Side-chain swaps in a minibinder against TsaE

The target, Bacillota tRNA threonylcarbamoyladenosine biosynthesis protein TsaE: MRIEIHSIEETQALAQAIARLCQNKHVVITLDGDLGAGKTTWTKAFGKALGVTSTINSPTFTILKSYTQGNGQPLHHIDAYRLEGASQDLGFEDCFDEGITVVEWSQFIQDQLPEDRLSLSFEEGIDENRVITMEAKGDVSKSILEGYHD

The starting binder, 64 residues in three helices: QLEILLEQIKRMPSPRFPEYKEYLKAELEEIENDPEIPAEEKQQAREVARQIEKVIREAERERQ

Here is the predicted structure of the unmutated complex.
Amino acid sequence: MRIEIHSIEETQALAQAIARLCQNKHVVITLDGDLGAGKTTWTKAFGKALGVTSTINSPTFTILKSYTQGNGQPLHHIDAYRLEGASQDLGFEDCFDEGITVVEWSQFIQDQLPEDRLSLSFEEGIDENRVITMEAKGDVSKSILEGYHD
Amino acid sequence: QLEILLEQIKRMPSPRFPEYKEYLKAELEEIENDPEIPAEEKQQAREVARQIEKVIREAERERQ
């Protein structure tokens, strides 16, 4: 599914809609695309819609940050940039088994990702324009993506 | 997790260092410009970035 985004508010609205569909589910979401493509904007809005009250930011310098959703379940945020070969030592498997996990630069840990996942690809356009492509694998993530059409 | 990240950087081939430095610079700038991030967290990011730069410089020197 390809979505054209014309403003920061539209990026935020998409994140809020996906967050409502992910409520109380175990979901892995991958965010891929260049810097400035809207991943941070999306992630902040997504976490806020899940009831995270603490500040959400890139985990580049910590690799992994974990937050608490409004329902008490974890939200894990991973930056996998250049972690090929090291991801097993970081305990990411435990993150994938509960709550919701958001993975940036997922190609570097492709072999560690669950089969059931929702993949968002971000492309930067002119000014604030973006293109977000959503793809789903597995029953849970497909159900989420199908619910968004509604 | 920092120790694992620094070990991974030590294994990075030298031609990849310029790309990685640009990535880190952009990420640090995003953190610095975010008014919602506490000053203490910004300071921690700066310190980690310095540690990474030190590891890169040491690796470049050793591979000459």

The site was mostly loops. Target Phe61 sat among nonpolar residues of the binder's second and third helices. The second helix also crossed target Leu35, Ser58, Thr60, Asp79, Tyr81, Arg82 and Trp105, while the first reached target Ile63, Ala86, Asp89 and Leu90. All structures and outcomes here were computed rather than measured. Each mutant was made from and compared with the reference, the best design up to that point.

Q8W ranked lower than the starting design. Binder Gln8, in the first helix, had rested against target Ala86. The mutant could not be placed reliably, so crowding by the indole was only a guess.

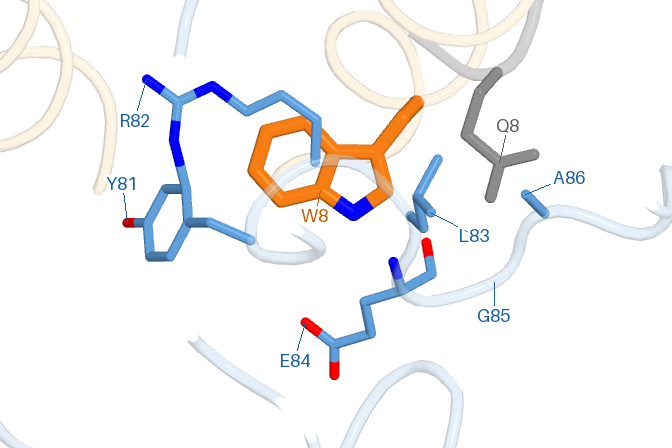
Q8W near target Arg82 and Ala86, with the old side chain gray, the new one orange and target residues blue. Dashes in these pictures mark polar contacts in a single prediction; the text goes by what most predictions agree on, which may be fewer bonds.

E22R+Y23H+E27N+I37T was predicted to improve binding and became the reference. In the second helix, His23 kept the tyrosine's hydrogen bond to target Asp79 and its packing with Tyr81 and Trp105. Binder Asn27 still bonded to target Ser58 and Thr60, but without holding a negative charge near Asp79, which plausibly relieved repulsion. In the binder's loop, Thr37 turned a packing contact with target Asn57 into a hydrogen bond, while binder Arg22 only grazed target Leu35. The individual contributions could not be separated.

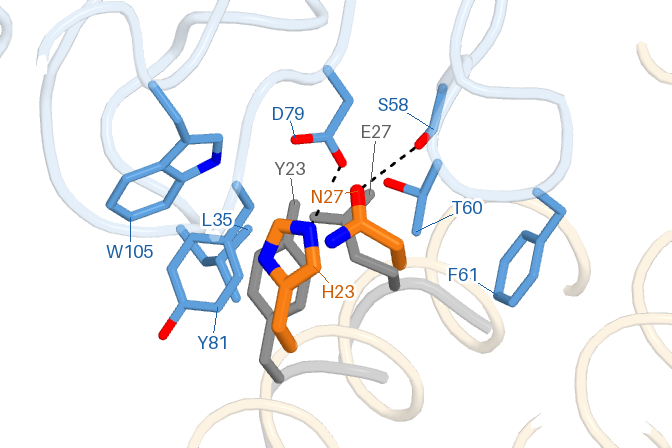
Y23H and E27N with target Ser58, Thr60, Asp79 and Trp105.

E7R ranked about level and was not kept. Neither side chain at this first-helix position found a lasting partner on the target.

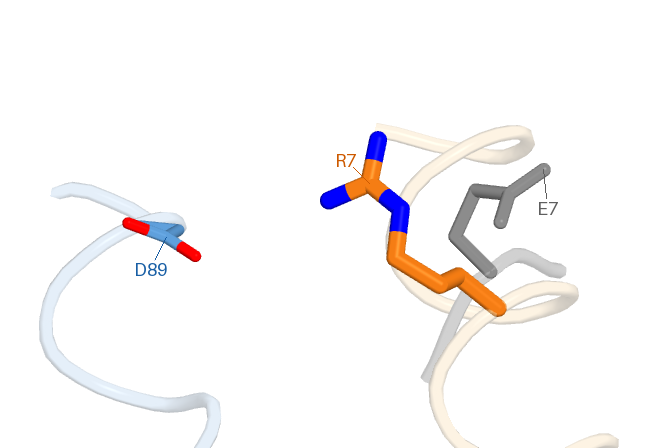
E7R with target Asp89.

A26Y was computed to be strongly favorable and was carried forward. From the second helix, the alanine had touched only target Leu35. The tyrosine also covered target Gly36 and hydrogen-bonded to its backbone. Glycine leaves the main chain accessible, which probably suited a flat ring with a polar tip.

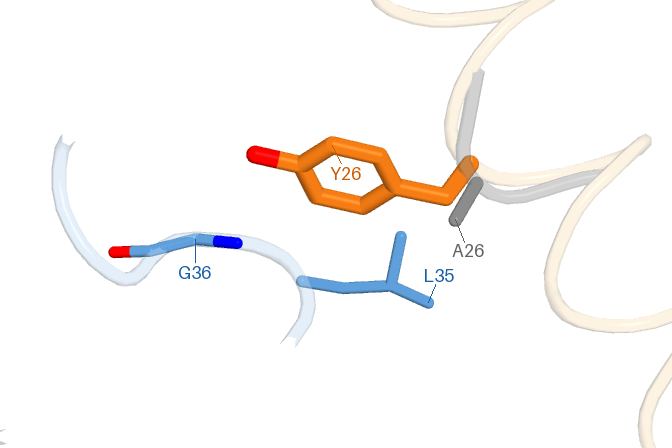
A26Y with target Leu35 and Gly36.

H23Y+N27A+E47N+K54R ranked far lower, with no dependable model of the complex. Binder Glu47 and Lys54 had no stable contacts, so the likelier cause was disturbing the bonds from His23 and Asn27 to target Asp79, Ser58 and Thr60.

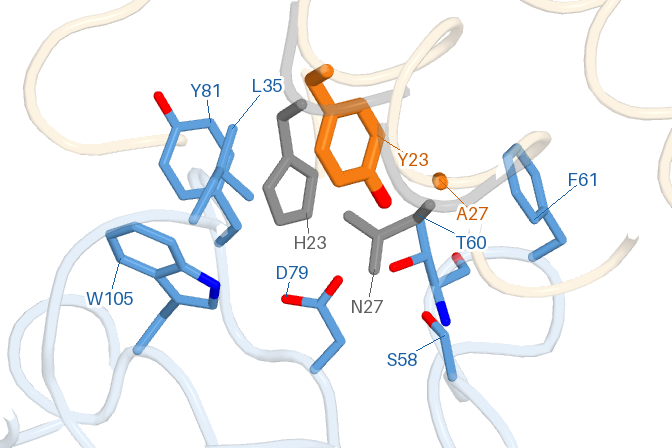
H23Y and N27A overlaid on the reference pose, with target Ser58, Thr60 and Asp79.

L5I+Y26F+N27E+T37I was markedly inferior by the score. Binder Phe26 and Ile37 retained packing but, lacking hydroxyls, lost the hydrogen bonds to target Gly36 and Asn57. Binder Glu27 put a carboxylate back near target Asp79, and Ile5 shifted from target Ile63 to Phe61 and Arg82. The lost bonds and renewed repulsion may have added up.

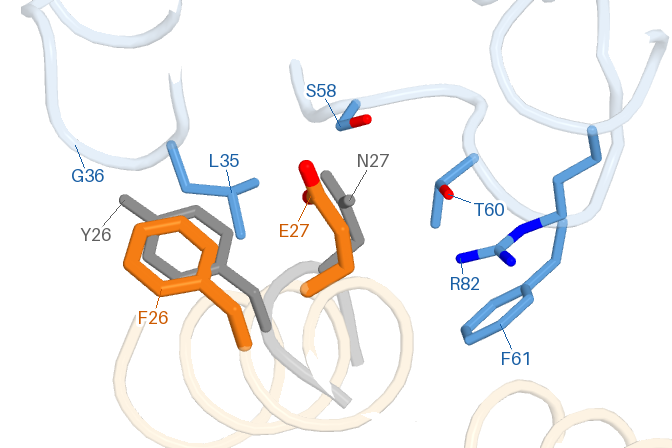
N27E and Y26F with target Leu35, Gly36, Ser58 and Thr60.

D34I was predicted to impair binding severely. Asp34, in the binder's loop, had formed a salt bridge with target Lys44, and this swap alone left the docking uncertain. Either the charge pair or the aspartate's influence on loop shape could have been responsible.

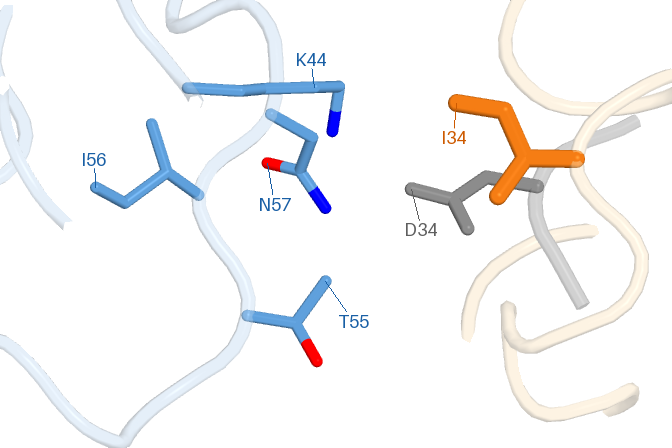
D34I with target Lys44, Thr55 and Asn57.

E19R+H23V+L28Y+E36Y was computed to be highly unfavorable and gave no trustworthy pose. Binder Glu19 had paired with target Arg82, which an arginine might repel, and valine could not reproduce the bond from His23 to target Asp79. The tyrosines added bulk where the binder had met target Phe61 and Thr55.

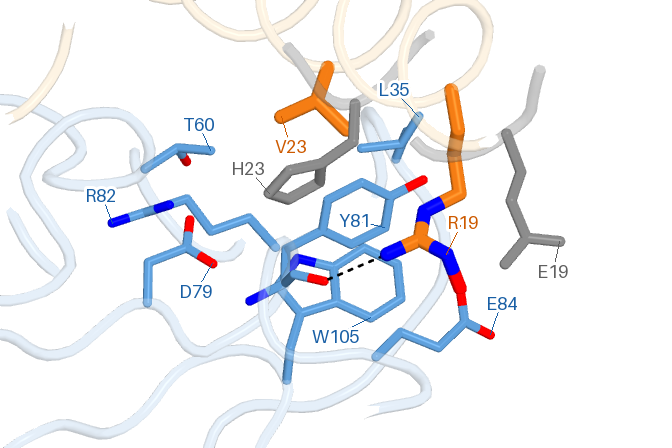
H23V and E19R with target Asp79, Tyr81 and Arg82.

R11S+L28A+I31K+A45R ranked far below the reference, again without a reliable pose. Binder Leu28, Ile31 and Ala45 had all lain against target Phe61, so shrinking one and charging the others probably spoiled that nonpolar pocket. Binder Arg11 had been peripheral.

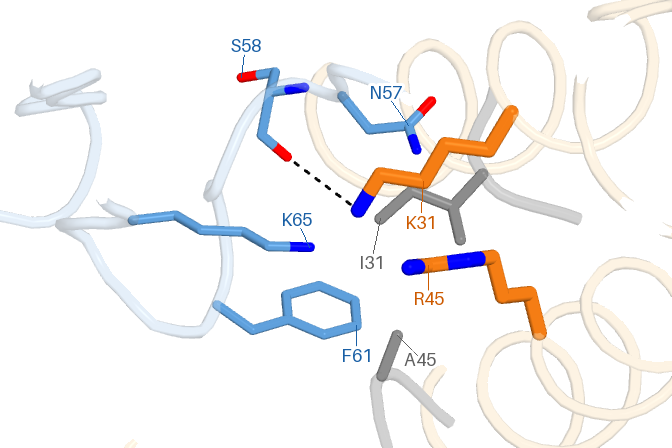
I31K and A45R with target Asn57, Phe61 and Lys65.

H23Y+N27S+E36D+T37V was much inferior by the score, and its placement was unresolved. All four original residues had made hydrogen bonds. Valine could not supply the one to target Asn57, and serine may have been too short to engage both target Ser58 and Thr60.

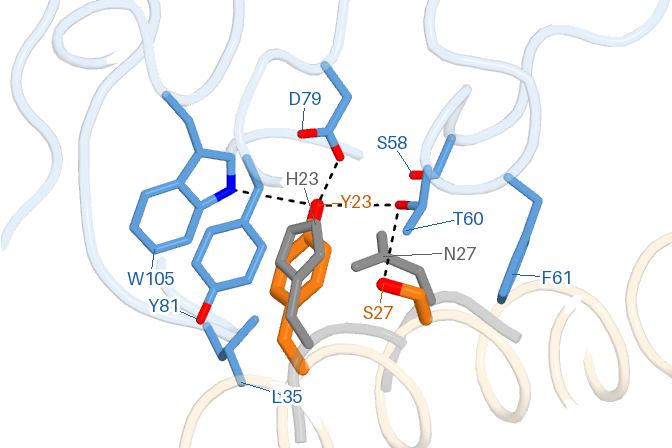
H23Y and N27S with target Ser58, Thr60 and Asp79.

L5I+E7R+R16E+A49Y ranked higher and became the reference. In the second helix, Arg16 had sat beside the like charge of target Arg82, whereas Glu16 formed a salt bridge with it. Binder Arg7 now paired with target Asp89, although that swap alone had made no difference earlier. Binder Ile5 and Tyr49 kept the contacts with target Ile63 and Phe61. The charge reversal at 16 was an appealing explanation, but it was not tested separately.

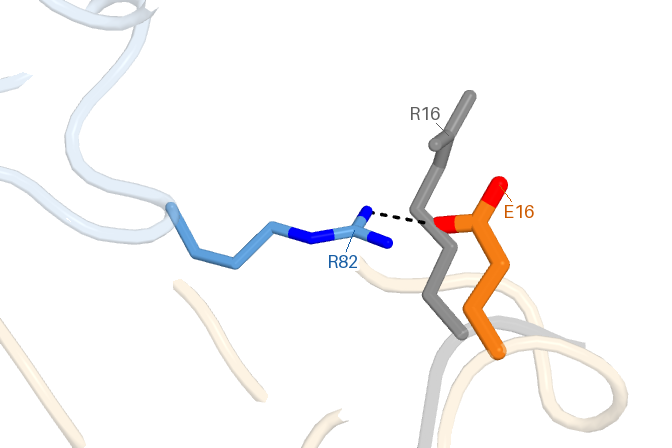
R16E with target Arg82.

Q8K+R11A+H23D+A45I was predicted to impair binding greatly, and no convincing complex emerged. Binder Gln8 had bonded to the backbone of target Arg82 and Glu84, a role lysine might fill poorly, and Asp23 would have faced the like charge of target Asp79.

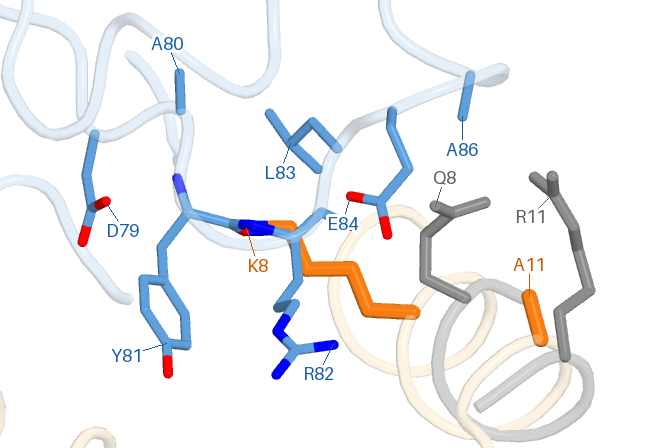
Q8K and R11A overlaid on the reference pose, with target Arg82, Glu84 and Ala86.

I4N was computed to be unfavorable. Asn4, in the first helix, still touched target Leu90, but an amide was presumably a poorer partner for leucine than isoleucine had been. Binder Gln8 also lost its bond to the backbone of target Arg82.

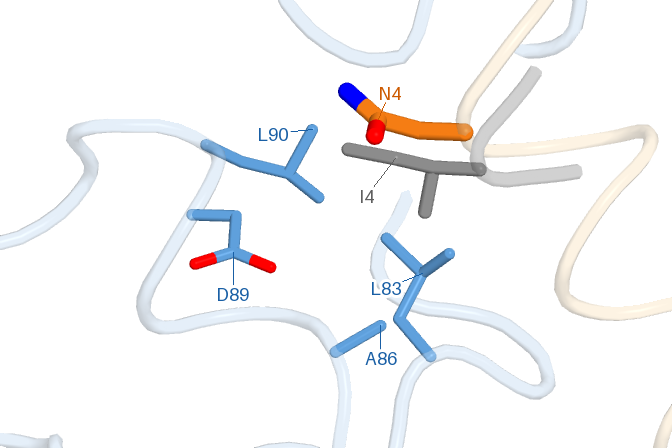
I4N with target Asp89 and Leu90.

Q8W+H23F+V48Q+Y49M ranked much lower. Binder Phe23 nestled against target Leu35, Thr60, Tyr81 and Trp105 but could not bond to Asp79. Binder Trp8 lost the backbone bond to target Glu84, while Gln48 and Met49 stayed on target Phe61. Broader packing at 8 and 23 apparently did not compensate for the other changes.

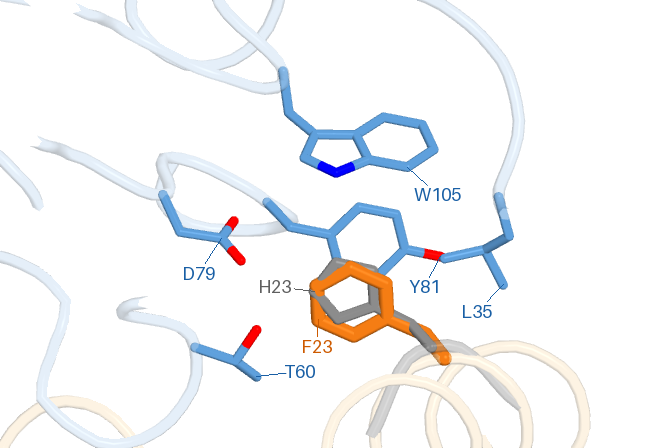
H23F with target Asp79, Tyr81 and Trp105.

R7E+H23Y+N27E+Y49A was inferior by the score. These swaps restored starting residues, and binder Tyr23 actually gained hydrogen bonds to target Thr60 and Trp105. However, the salt bridge to target Asp89 disappeared, binder Gln8 let go of target Glu84 and Ala86, and Tyr26 no longer lay against target Gly36. Those losses may have outweighed the gains.

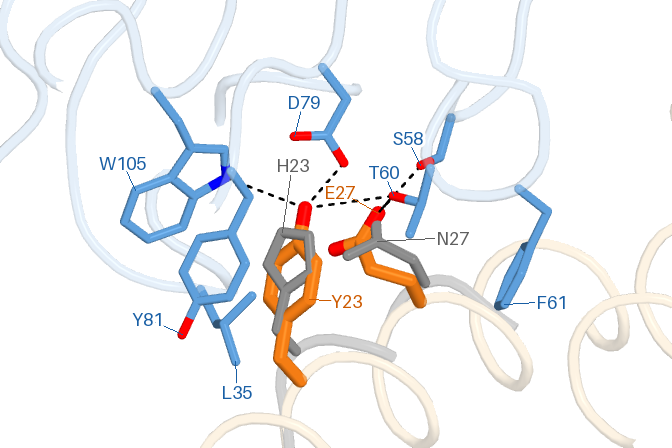
H23Y and E27 from N27E with target Thr60, Asp79 and Trp105.

E36D was computed to be about neutral, and the reference stood. Both loop residues touched target Thr55 and made a backbone hydrogen bond with it, which probably explained the indifference to length.

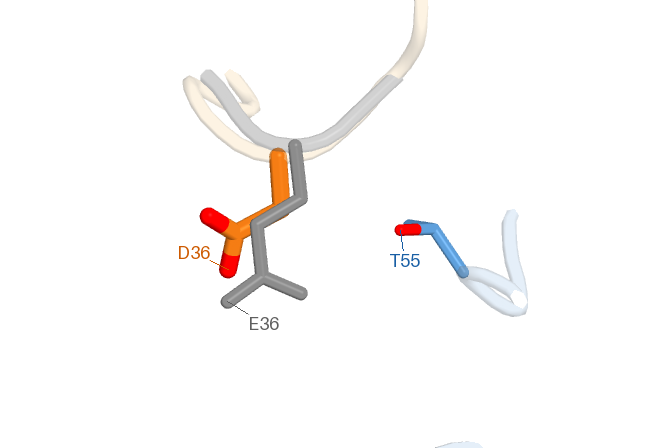
E36D with target Thr55.

R7L+H23L+I31V+E36R was predicted to impair binding substantially. The leucines gave up the salt bridge to target Asp89 and the hydrogen bond to target Asp79. The shorter binder Val31 no longer reached target Ser58 or Phe61. Binder Arg36 preserved the contacts with target Thr55, making it the least likely culprit.

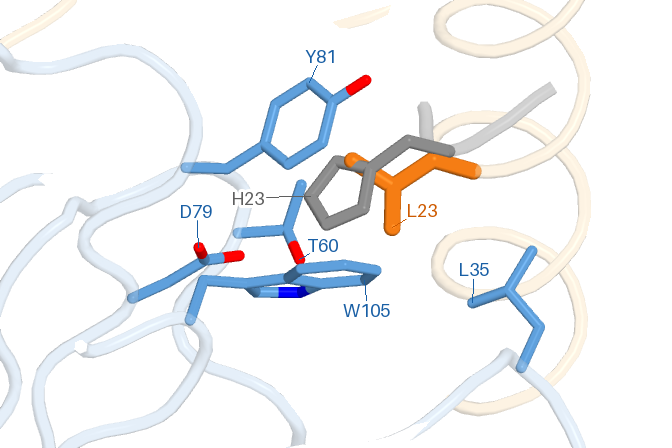
H23L with target Leu35, Asp79 and Trp105.

E30Q ranked about the same and was not adopted. This second-helix position lay at the fringe, brushing target Thr40 before the swap and Asn57 afterward.

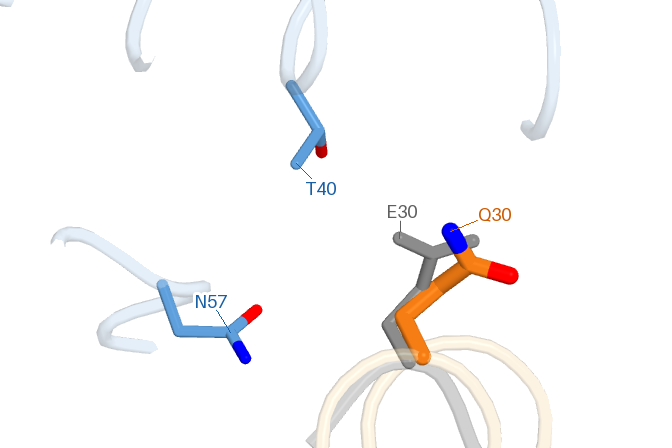
E30Q with target Thr40 and Asn57.

Q1F+L24I+I31L+A45L was computed to be very unfavorable. Binder Phe1 spread from target Ile63 onto Thr62, Leu64 and Leu90, and the other new residues still met target Phe61. Yet binder His23 lost its bond to target Asp79, and Asn27 its packing with target Ser58. Reshaping the pocket may have displaced the second helix.

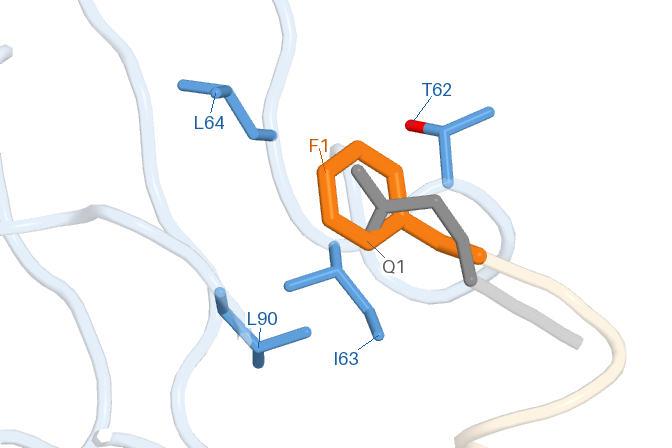
Q1F with target Thr62, Ile63, Leu64 and Leu90.

The best design combined E22R+Y23H+E27N+I37T, A26Y and L5I+E7R+R16E+A49Y. It ranked far higher than the start, with a confidently predicted interface.

Its sequence: QLEIILRQIKRMPSPEFPEYKRHLKYNLEEIENDPETPAEEKQQAREVYRQIEKVIREAERERQ

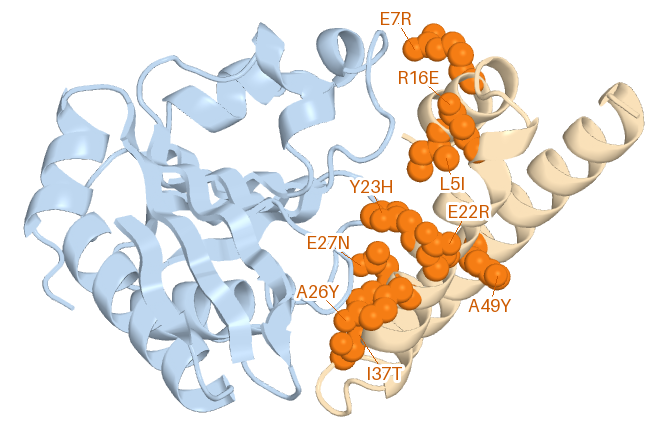
The final complex, with the target pale blue, the binder pale orange and side chains that differ from the start as orange spheres.

The predictions favored a nonpolar pocket around target Phe61, built from binder Leu24, Leu28, Ile31, Ala45, Val48 and Tyr49, alongside Ile4 and Ile5 against target Leu90 and Ile63. Beside this they favored side chains that both packed and hydrogen-bonded: binder His23 at target Asp79, Tyr81 and Trp105, neutral Asn27 at target Ser58 and Thr60, and Gln8 at the target loop bearing Arg82 and Glu84. Binder Tyr26, over target Leu35 and Gly36, was the only gain traced to a single swap.

Around the edge, the preferred design set binder Asp34, Glu16 and Arg7 against target Lys44, Arg82 and Asp89, with the strongest evidence for Asp34, and bonded Thr37 to target Asn57. Binder positions 30 and 36 tolerated conservative swaps. The predictions argued against isoleucine at 34, asparagine at 4 and tryptophan at 8. Less directly, through combined swaps, they argued against replacing His23, placing an acid near target Asp79, and charging or reshaping the pocket for target Phe61.